Target, a peptidase from Nitrososphaeria: MYTIGNQDYWITVGSMNEPVYVDDKSGAETFIRMADPANPLDRNANGTKMIDGLEKTLKFEISAGDKKKILEIEPAFNDPGHYEAVFYPTIETTYNYRLFGTINNVSLSLDFQCSTAEGEGNQDNSTKQISEGVTQKAQRGAFGCITARTDASFPEPYLSNNEIVKMINQTGNSSSN

Starting minibinder: GFEELEKEMRKEYEEFVKEYGVSPKLLKIFDKEFEKFLKVMKKMSPKFSDAKIREEFPKLLRKLKYEVYYNQ

Predicted complex (target, then binder):
Amino acid sequence: MYTIGNQDYWITVGSMNEPVYVDDKSGAETFIRMADPANPLDRNANGTKMIDGLEKTLKFEISAGDKKKILEIEPAFNDPGHYEAVFYPTIETTYNYRLFGTINNVSLSLDFQCSTAEGEGNQDNSTKQISEGVTQKAQRGAFGCITARTDASFPEPYLSNNEIVKMINQTGNSSSN
Amino acid sequence: GFEELEKEMRKEYEEFVKEYGVSPKLLKIFDKEFEKFLKVMKKMSPKFSDAKIREEFPKLLRKLKYEVYYNQ
Repeated sequence: MYTIGNQDYWITVGSMNEPVYVDDKSGAETFIRMADPANPLDRNANGTKMIDGLEKTLKFEISAGDKKKILEIEPAFNDPGHYEAVFYPTIETTYNYRLFGTINNVSLSLDFQCSTAEGEGNQDNSTKQISEGVTQKAQRGAFGCITARTDASFPEPYLSNNEIVKMINQTGNSSSN
Repeated sequence: GFEELEKEMRKEYEEFVKEYGVSPKLLKIFDKEFEKFLKVMKKMSPKFSDAKIREEFPKLLRKLKYEVYYNQ
């Protein structure tokens, strides 16, 4: 839960498909709702409000290693407060989804990293100021990191596109000898 | 038709609720969301293929799964 300006928000970030395998369609997704001021700790209280229109002011920046890419978010069909940014992960590594832009005219930049720990969300109940006008009260949520296909491949091991490119480059270097 | 797809989704939804041990309070919220989803999909069934409806249903279950994790 985050206090943004003078209001509390529940923000969830995750991956659209889990388990997420290399070269498969995936996406960064977020669910954003304004907490009920009368009962802010009950994320399902009657005064909770799903926030529409945030695709106009928020984006995702996805990153893996030293590579970054900005993605536009799209509202999910008939699901207020739900936004999706489709992409195809090409390497088995740790991914970070940065949700950034404005909510209620307050600038924010929130980082959510994938985890390899089974079912463990990063739970951080400490109160800390993230930036001007943005205070974290609780961070919750977990999404799995990108998985190689080797354990699910049969009869032959599946090579990712990146692994095939590496093999081609090594063969090309050897052929020049 | 849609009636057969609805029966299939109800079975999957019931299995999901049992698997996660959903509390009575949370179950009321989930039942409302599920019935709303079915009503919308029934309205859209002349325009949506069965494959499109099958694509949308896991999105609902993922949303509900996040609610279970937040209420642990």

The binder's second and third helices meet a patch of target strands and loops. There the target offers aromatic F31 and F77, acidic E29, D42, D79 and E84, and basic R33 and R43. Every structure and binding effect here is computed, so treat each as a plausible estimate rather than a measurement. All mutations are in the binder.

## Round 1: L26->F/K59->V

L26 grazes target N44, while K59 forms a salt bridge with target E84. Is there any binding benefit from L26->F/K59->V?

None: the pair is a large predicted liability, leaving no reliable binding pose. Valine cannot keep the salt bridge, though the bulkier phenylalanine may also contribute.

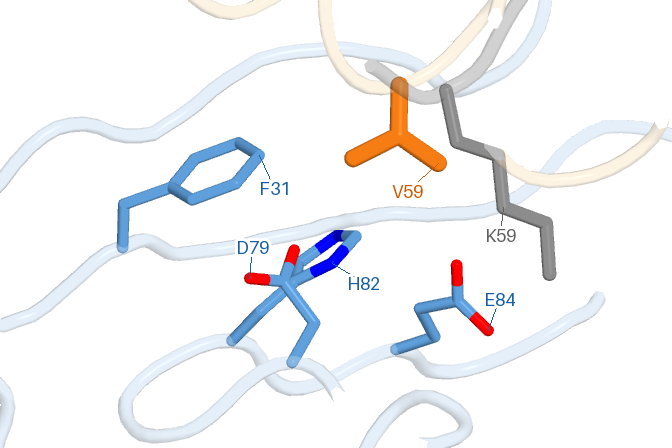
K59->V near target F31, D79 and E84, with the old side chain gray, the new one orange and target residues blue. Dashes in these pictures mark polar contacts in a single prediction; the text follows the consensus of the predictions, so the two can differ.

## Round 2: K25->R/Y70->Q

Binder K25 pairs with target D42. Y70 lies against target W10, T12, R43 and R140, hydrogen-bonding to T12 and the R140 backbone. Is the effect of K25->R/Y70->Q on affinity positive, negative, or null?

Positive, as modelled, and this becomes the running best. R25 keeps the salt bridge and adds a hydrogen bond to the target's N44 backbone, while Q70 retains target R43 and R140. Elsewhere, binder K65 gains a salt bridge with target E18. Arginine's extra hydrogen-bond donors may help, but either mutation could be responsible.

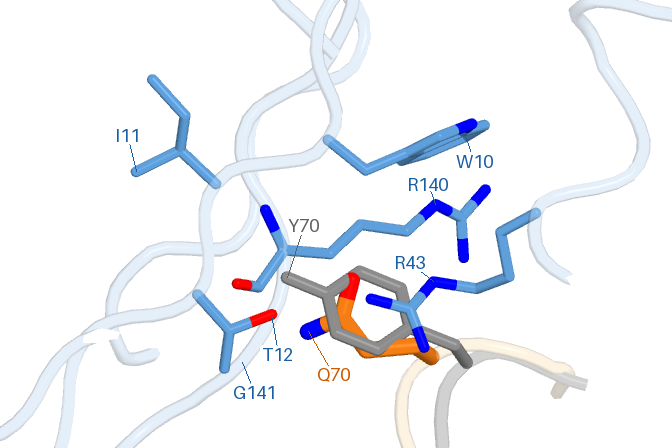
Y70->Q near target W10, T12, R43 and R140.

## Round 3: N71->H

N71 rests on target R43 and hydrogen-bonds to target N44. Would N71->H hurt how this binder sticks?

Yes, it's predicted to hurt badly, and the binder's placement becomes uncertain. The larger ring probably cannot reproduce the small amide's hydrogen-bond geometry.

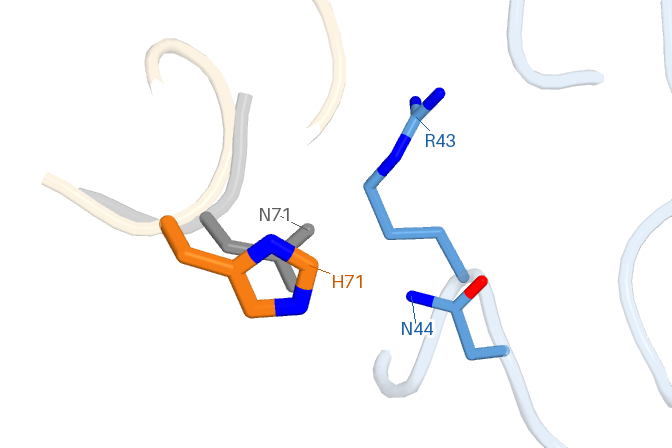
N71->H near target R43 and N44.

## Round 4: Y66->K/E67->T

Y66 covers target T12, G14, E29 and F31, hydrogen-bonding to E29 and the S15 backbone. E67 pairs with target R33 and R43 and hydrogen-bonds to target N44. Does Y66->K/E67->T make a better binder?

No, a far worse one by prediction, with no convincing complex. Losing the ring's packing, the glutamate's charge, or both could explain it.

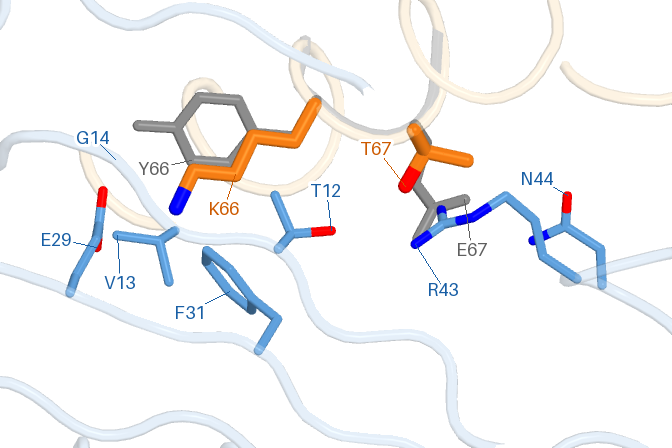
Y66->K/E67->T overlaid on the earlier pose, near target T12, E29, F31 and R43.

## Round 5: R62->Q

R62 leans on target M16 and forms a salt bridge with target E29. Does R62->Q bring any binding benefit?

None. It's a severe predicted liability here, with no dependable pose. This design seems to rely on contacts that the shorter, neutral glutamine cannot supply.

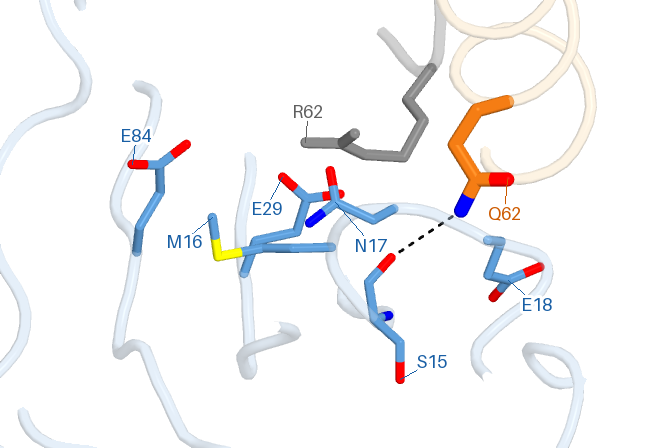
R62->Q near target M16, E18 and E29.

## Round 6: Y69->R

Y69 has no lasting contact with the target. Is the effect of Y69->R on affinity positive, negative, or null?

Strongly negative in the prediction, which no longer places the binder reliably. The contacts don't explain why.

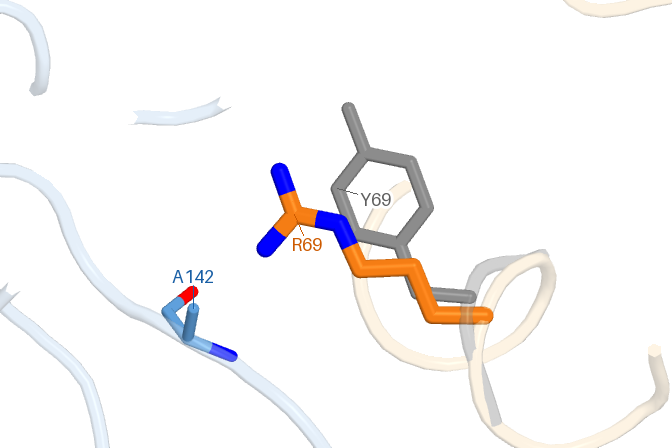
Y69->R overlaid on the earlier pose, near target A142.

## Round 7: R25->S/E56->V

R25 engages target D42 and the N44 backbone, while E56 only brushes target F77. Would R25->S/E56->V weaken binding?

Yes, it's expected to weaken it greatly, and no clear pose emerges. Serine cannot replace the salt bridge, a plausible cause, although the valine may share the blame.

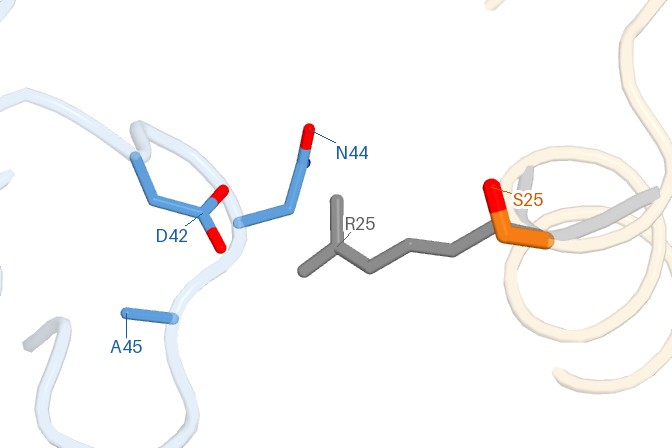
R25->S overlaid on the earlier pose, near target D42, N44 and A45.

## Round 8: Q70->D

Q70 sits against target R43 and R140, hydrogen-bonding to the latter's backbone. Does Q70->D improve the binder?

No, predicted binding is about the same, so Q70 stays. D70 trades the backbone bond for a salt bridge with target R43 and a hydrogen bond to target T12, apparently an even exchange.

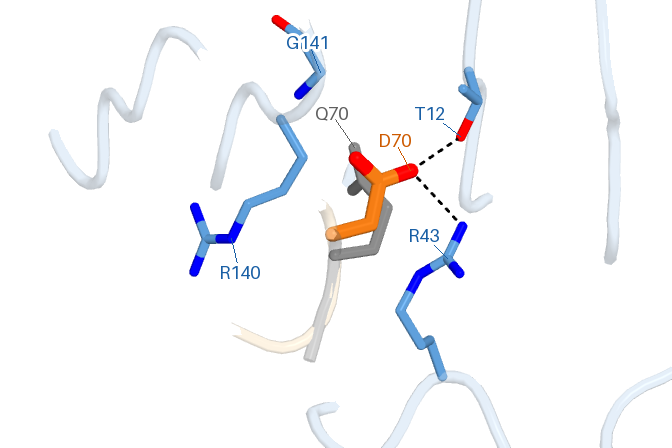
Q70->D near target T12, R43 and R140.

## Round 9: P58->R

P58, in the third helix, makes no consistent target contact. Is there any binding benefit from P58->R?

Yes, a predicted benefit, and R58 joins the running best. It makes no consistent contact either, so the gain may be indirect: proline disrupts helical hydrogen bonding, and replacing it could steady the helix carrying most of the interface.

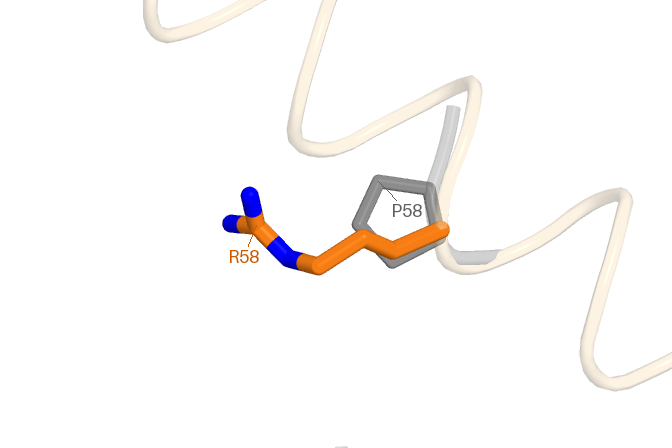
P58->R, with no target residue close enough to draw.

## Round 10: R62->Q/Y69->R

R62 contacts target M16 and pairs with target E29, while Y69 now touches target G119. Is the effect of R62->Q/Y69->R on affinity positive, negative, or null?

Positive, as computed, and both carry forward. Q62 lies against target E18 and hydrogen-bonds to its backbone. R69 forms a salt bridge with that glutamate and a hydrogen bond to the target's A142 backbone. Binder E55 also pairs with target K25, and binder K65 bonds to the target's E18 backbone.

Each mutation alone fares very badly in the earlier design. They may cooperate around target E18, or depend on R58 being present; these rounds cannot tell which.

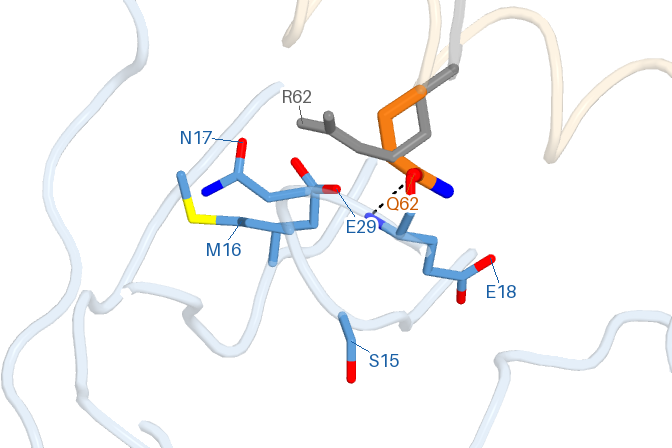
R62->Q near target M16, N17, E18 and E29.

## Round 11: I29->V

I29, in the second helix, nestles against target N44. Would I29->V hurt how the binder sticks?

Yes, it's predicted to hurt severely, leaving no trustworthy pose. Valine is just one carbon smaller, suggesting that a close fit matters, against the target or within the binder.

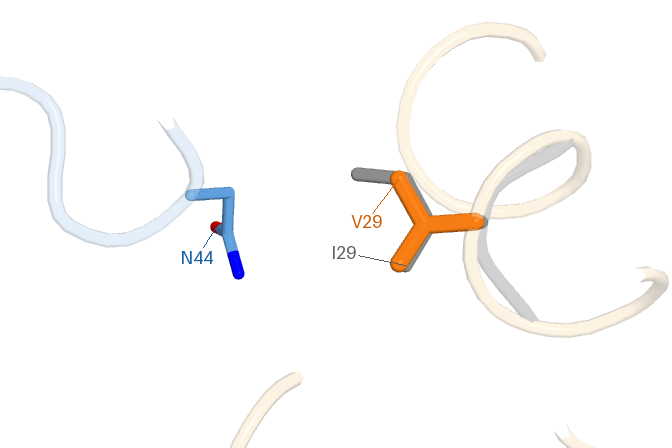
I29->V overlaid on the earlier pose, near target N44.

## Round 12: R58->Q/K59->N

R58 now skims target N17, and K59 pairs with target E84. Does R58->Q/K59->N make a better binder?

No, a much worse one in the model, without a settled pose. As in round 1, the lost lysine salt bridge is a likely cause, but a second mutation clouds the comparison.

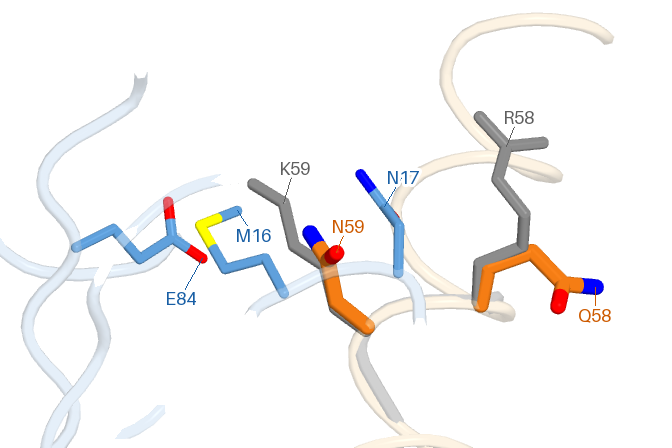
R58->Q/K59->N overlaid on the earlier pose, near target M16, N17 and E84.

## Round 13: K65->H

K65 hydrogen-bonds to the backbone of target E18. Does binding gain anything from K65->H?

Nothing. It's a major predicted liability, and the pose becomes doubtful. Shorter and mostly uncharged, histidine probably cannot stand in for lysine beside this acidic loop.

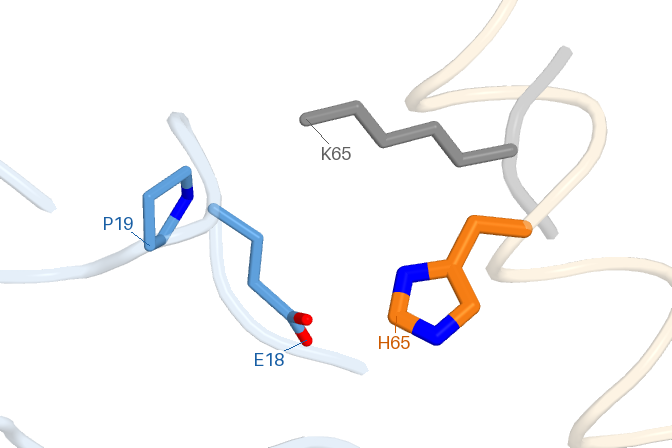
K65->H near target E18 and P19.

## Round 14: V40->E/M44->K

V40 and M44 both press against target F77, and V40 also meets target N78. Is the effect of V40->E/M44->K on affinity positive, negative, or null?

Sharply negative by prediction, with no credible placement. Charged side chains likely make poor replacements for the hydrophobic surface around the target's ring.

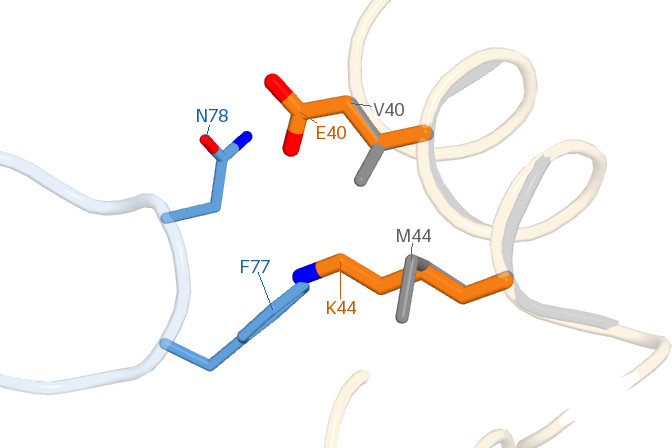
V40->E/M44->K overlaid on the earlier pose, near target F77 and N78.

## Round 15: I29->A/K59->Q

I29 touches target N44, and K59 pairs with target E84. Would I29->A/K59->Q loosen the binder's hold?

Yes, a large loss is predicted, and the pose is unresolved. Alanine trims position 29 even further than valine, while glutamine removes the charge at 59; either might suffice.

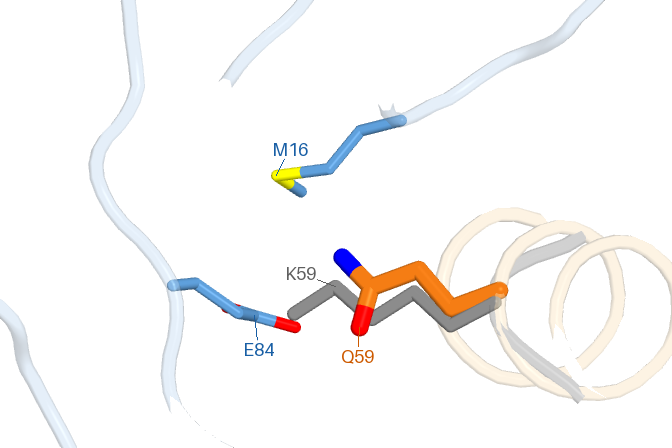
K59->Q overlaid on the earlier pose, near target M16 and E84.

## Round 16: M41->V

M41 also rests against target F77. Does M41->V make this a better binder?

No, it's predicted to be little different, so M41 stays. V41 loses steady contact with the target, and binder M44 also slips off the ring, suggesting this patch has some packing to spare.

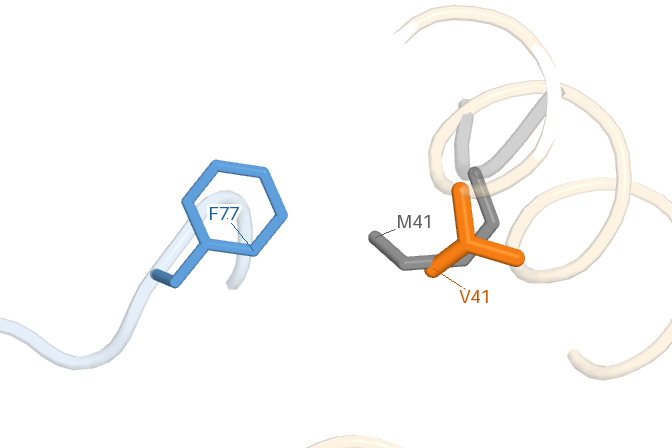
M41->V near target F77.

## Round 17: D50->E/Q62->R

D50 has no persistent target contact, while Q62 engages target E18. Is there any binding benefit from D50->E/Q62->R?

None: the pair is a predicted liability. R62 regains target M16 and the salt bridge with target E29, but binder K65 loses its bond to target E18 and binder Y66 its packing against target E29. Arginine may disturb its neighbors, though an effect of E50 cannot be excluded.

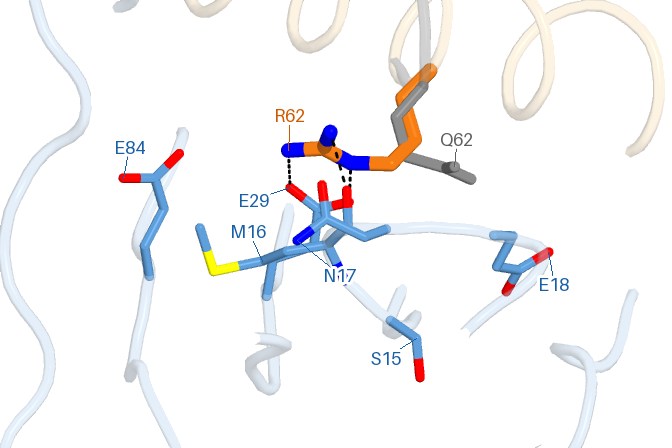
Q62->R near target M16, E18 and E29.

## Round 18: K65->R/E67->N

K65 bonds to the target's E18 backbone, and E67 engages target R33, R43 and N44. Is the effect of K65->R/E67->N on affinity positive, negative, or null?

Heavily negative, as modelled, with no well-defined complex. Neutral asparagine cannot form salt bridges with the target's arginines, a likely cost, though the bulkier R65 may also fit poorly.

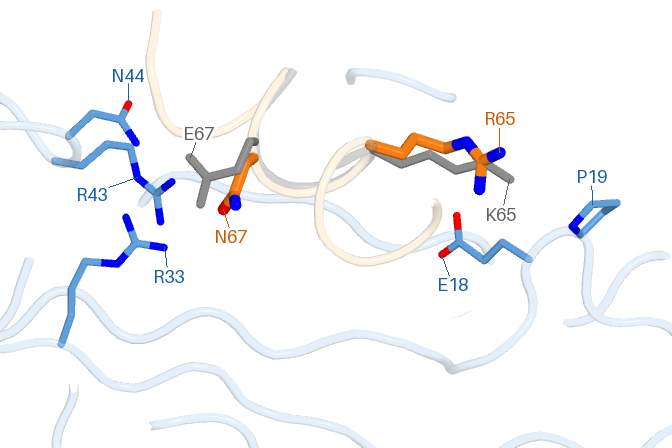
K65->R/E67->N overlaid on the earlier pose, near target E18, R33, R43 and N44.

## What the target wants

The overall best design comes from round 10: GFEELEKEMRKEYEEFVKEYGVSPRLLKIFDKEFEKFLKVMKKMSPKFSDAKIREEFRKLLQKLKYEVRQNQ

It carries K25->R/P58->R/R62->Q/Y69->R/Y70->Q and is predicted to bind far better than the start, with a confidently modelled interface.

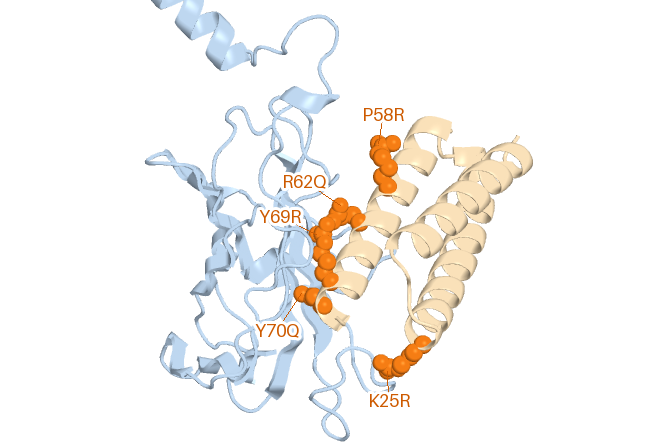
The final complex, with the target pale blue, the binder pale orange and side chains that differ from the start as orange spheres.

The predictions favor a third helix that complements the target's charges: K59 for target E84, K63 for target D79, and E67 for target R33 and R43. They also favor aromatic Y66 across the strands, the small amide N71 beside target N44, and Q62, K65 and R69 together around target E18. Arginine is preferred to proline at binder position 58, while 70 accepts glutamine or aspartate.

On the second helix, the favored design places R25 by target D42, I29 against target N44, and hydrophobic side chains at 40 and 44 around target F77. Binder position 41 tolerates valine.

The predictions argue against shrinking I29 or putting histidine at 65 or 71. On evidence from paired mutations only, they also discourage neutralizing K59 or E67, replacing Y66 with lysine, and charging the hydrophobic patch. Choices at binder positions 62 and 69 are best judged together, in the design that will carry them.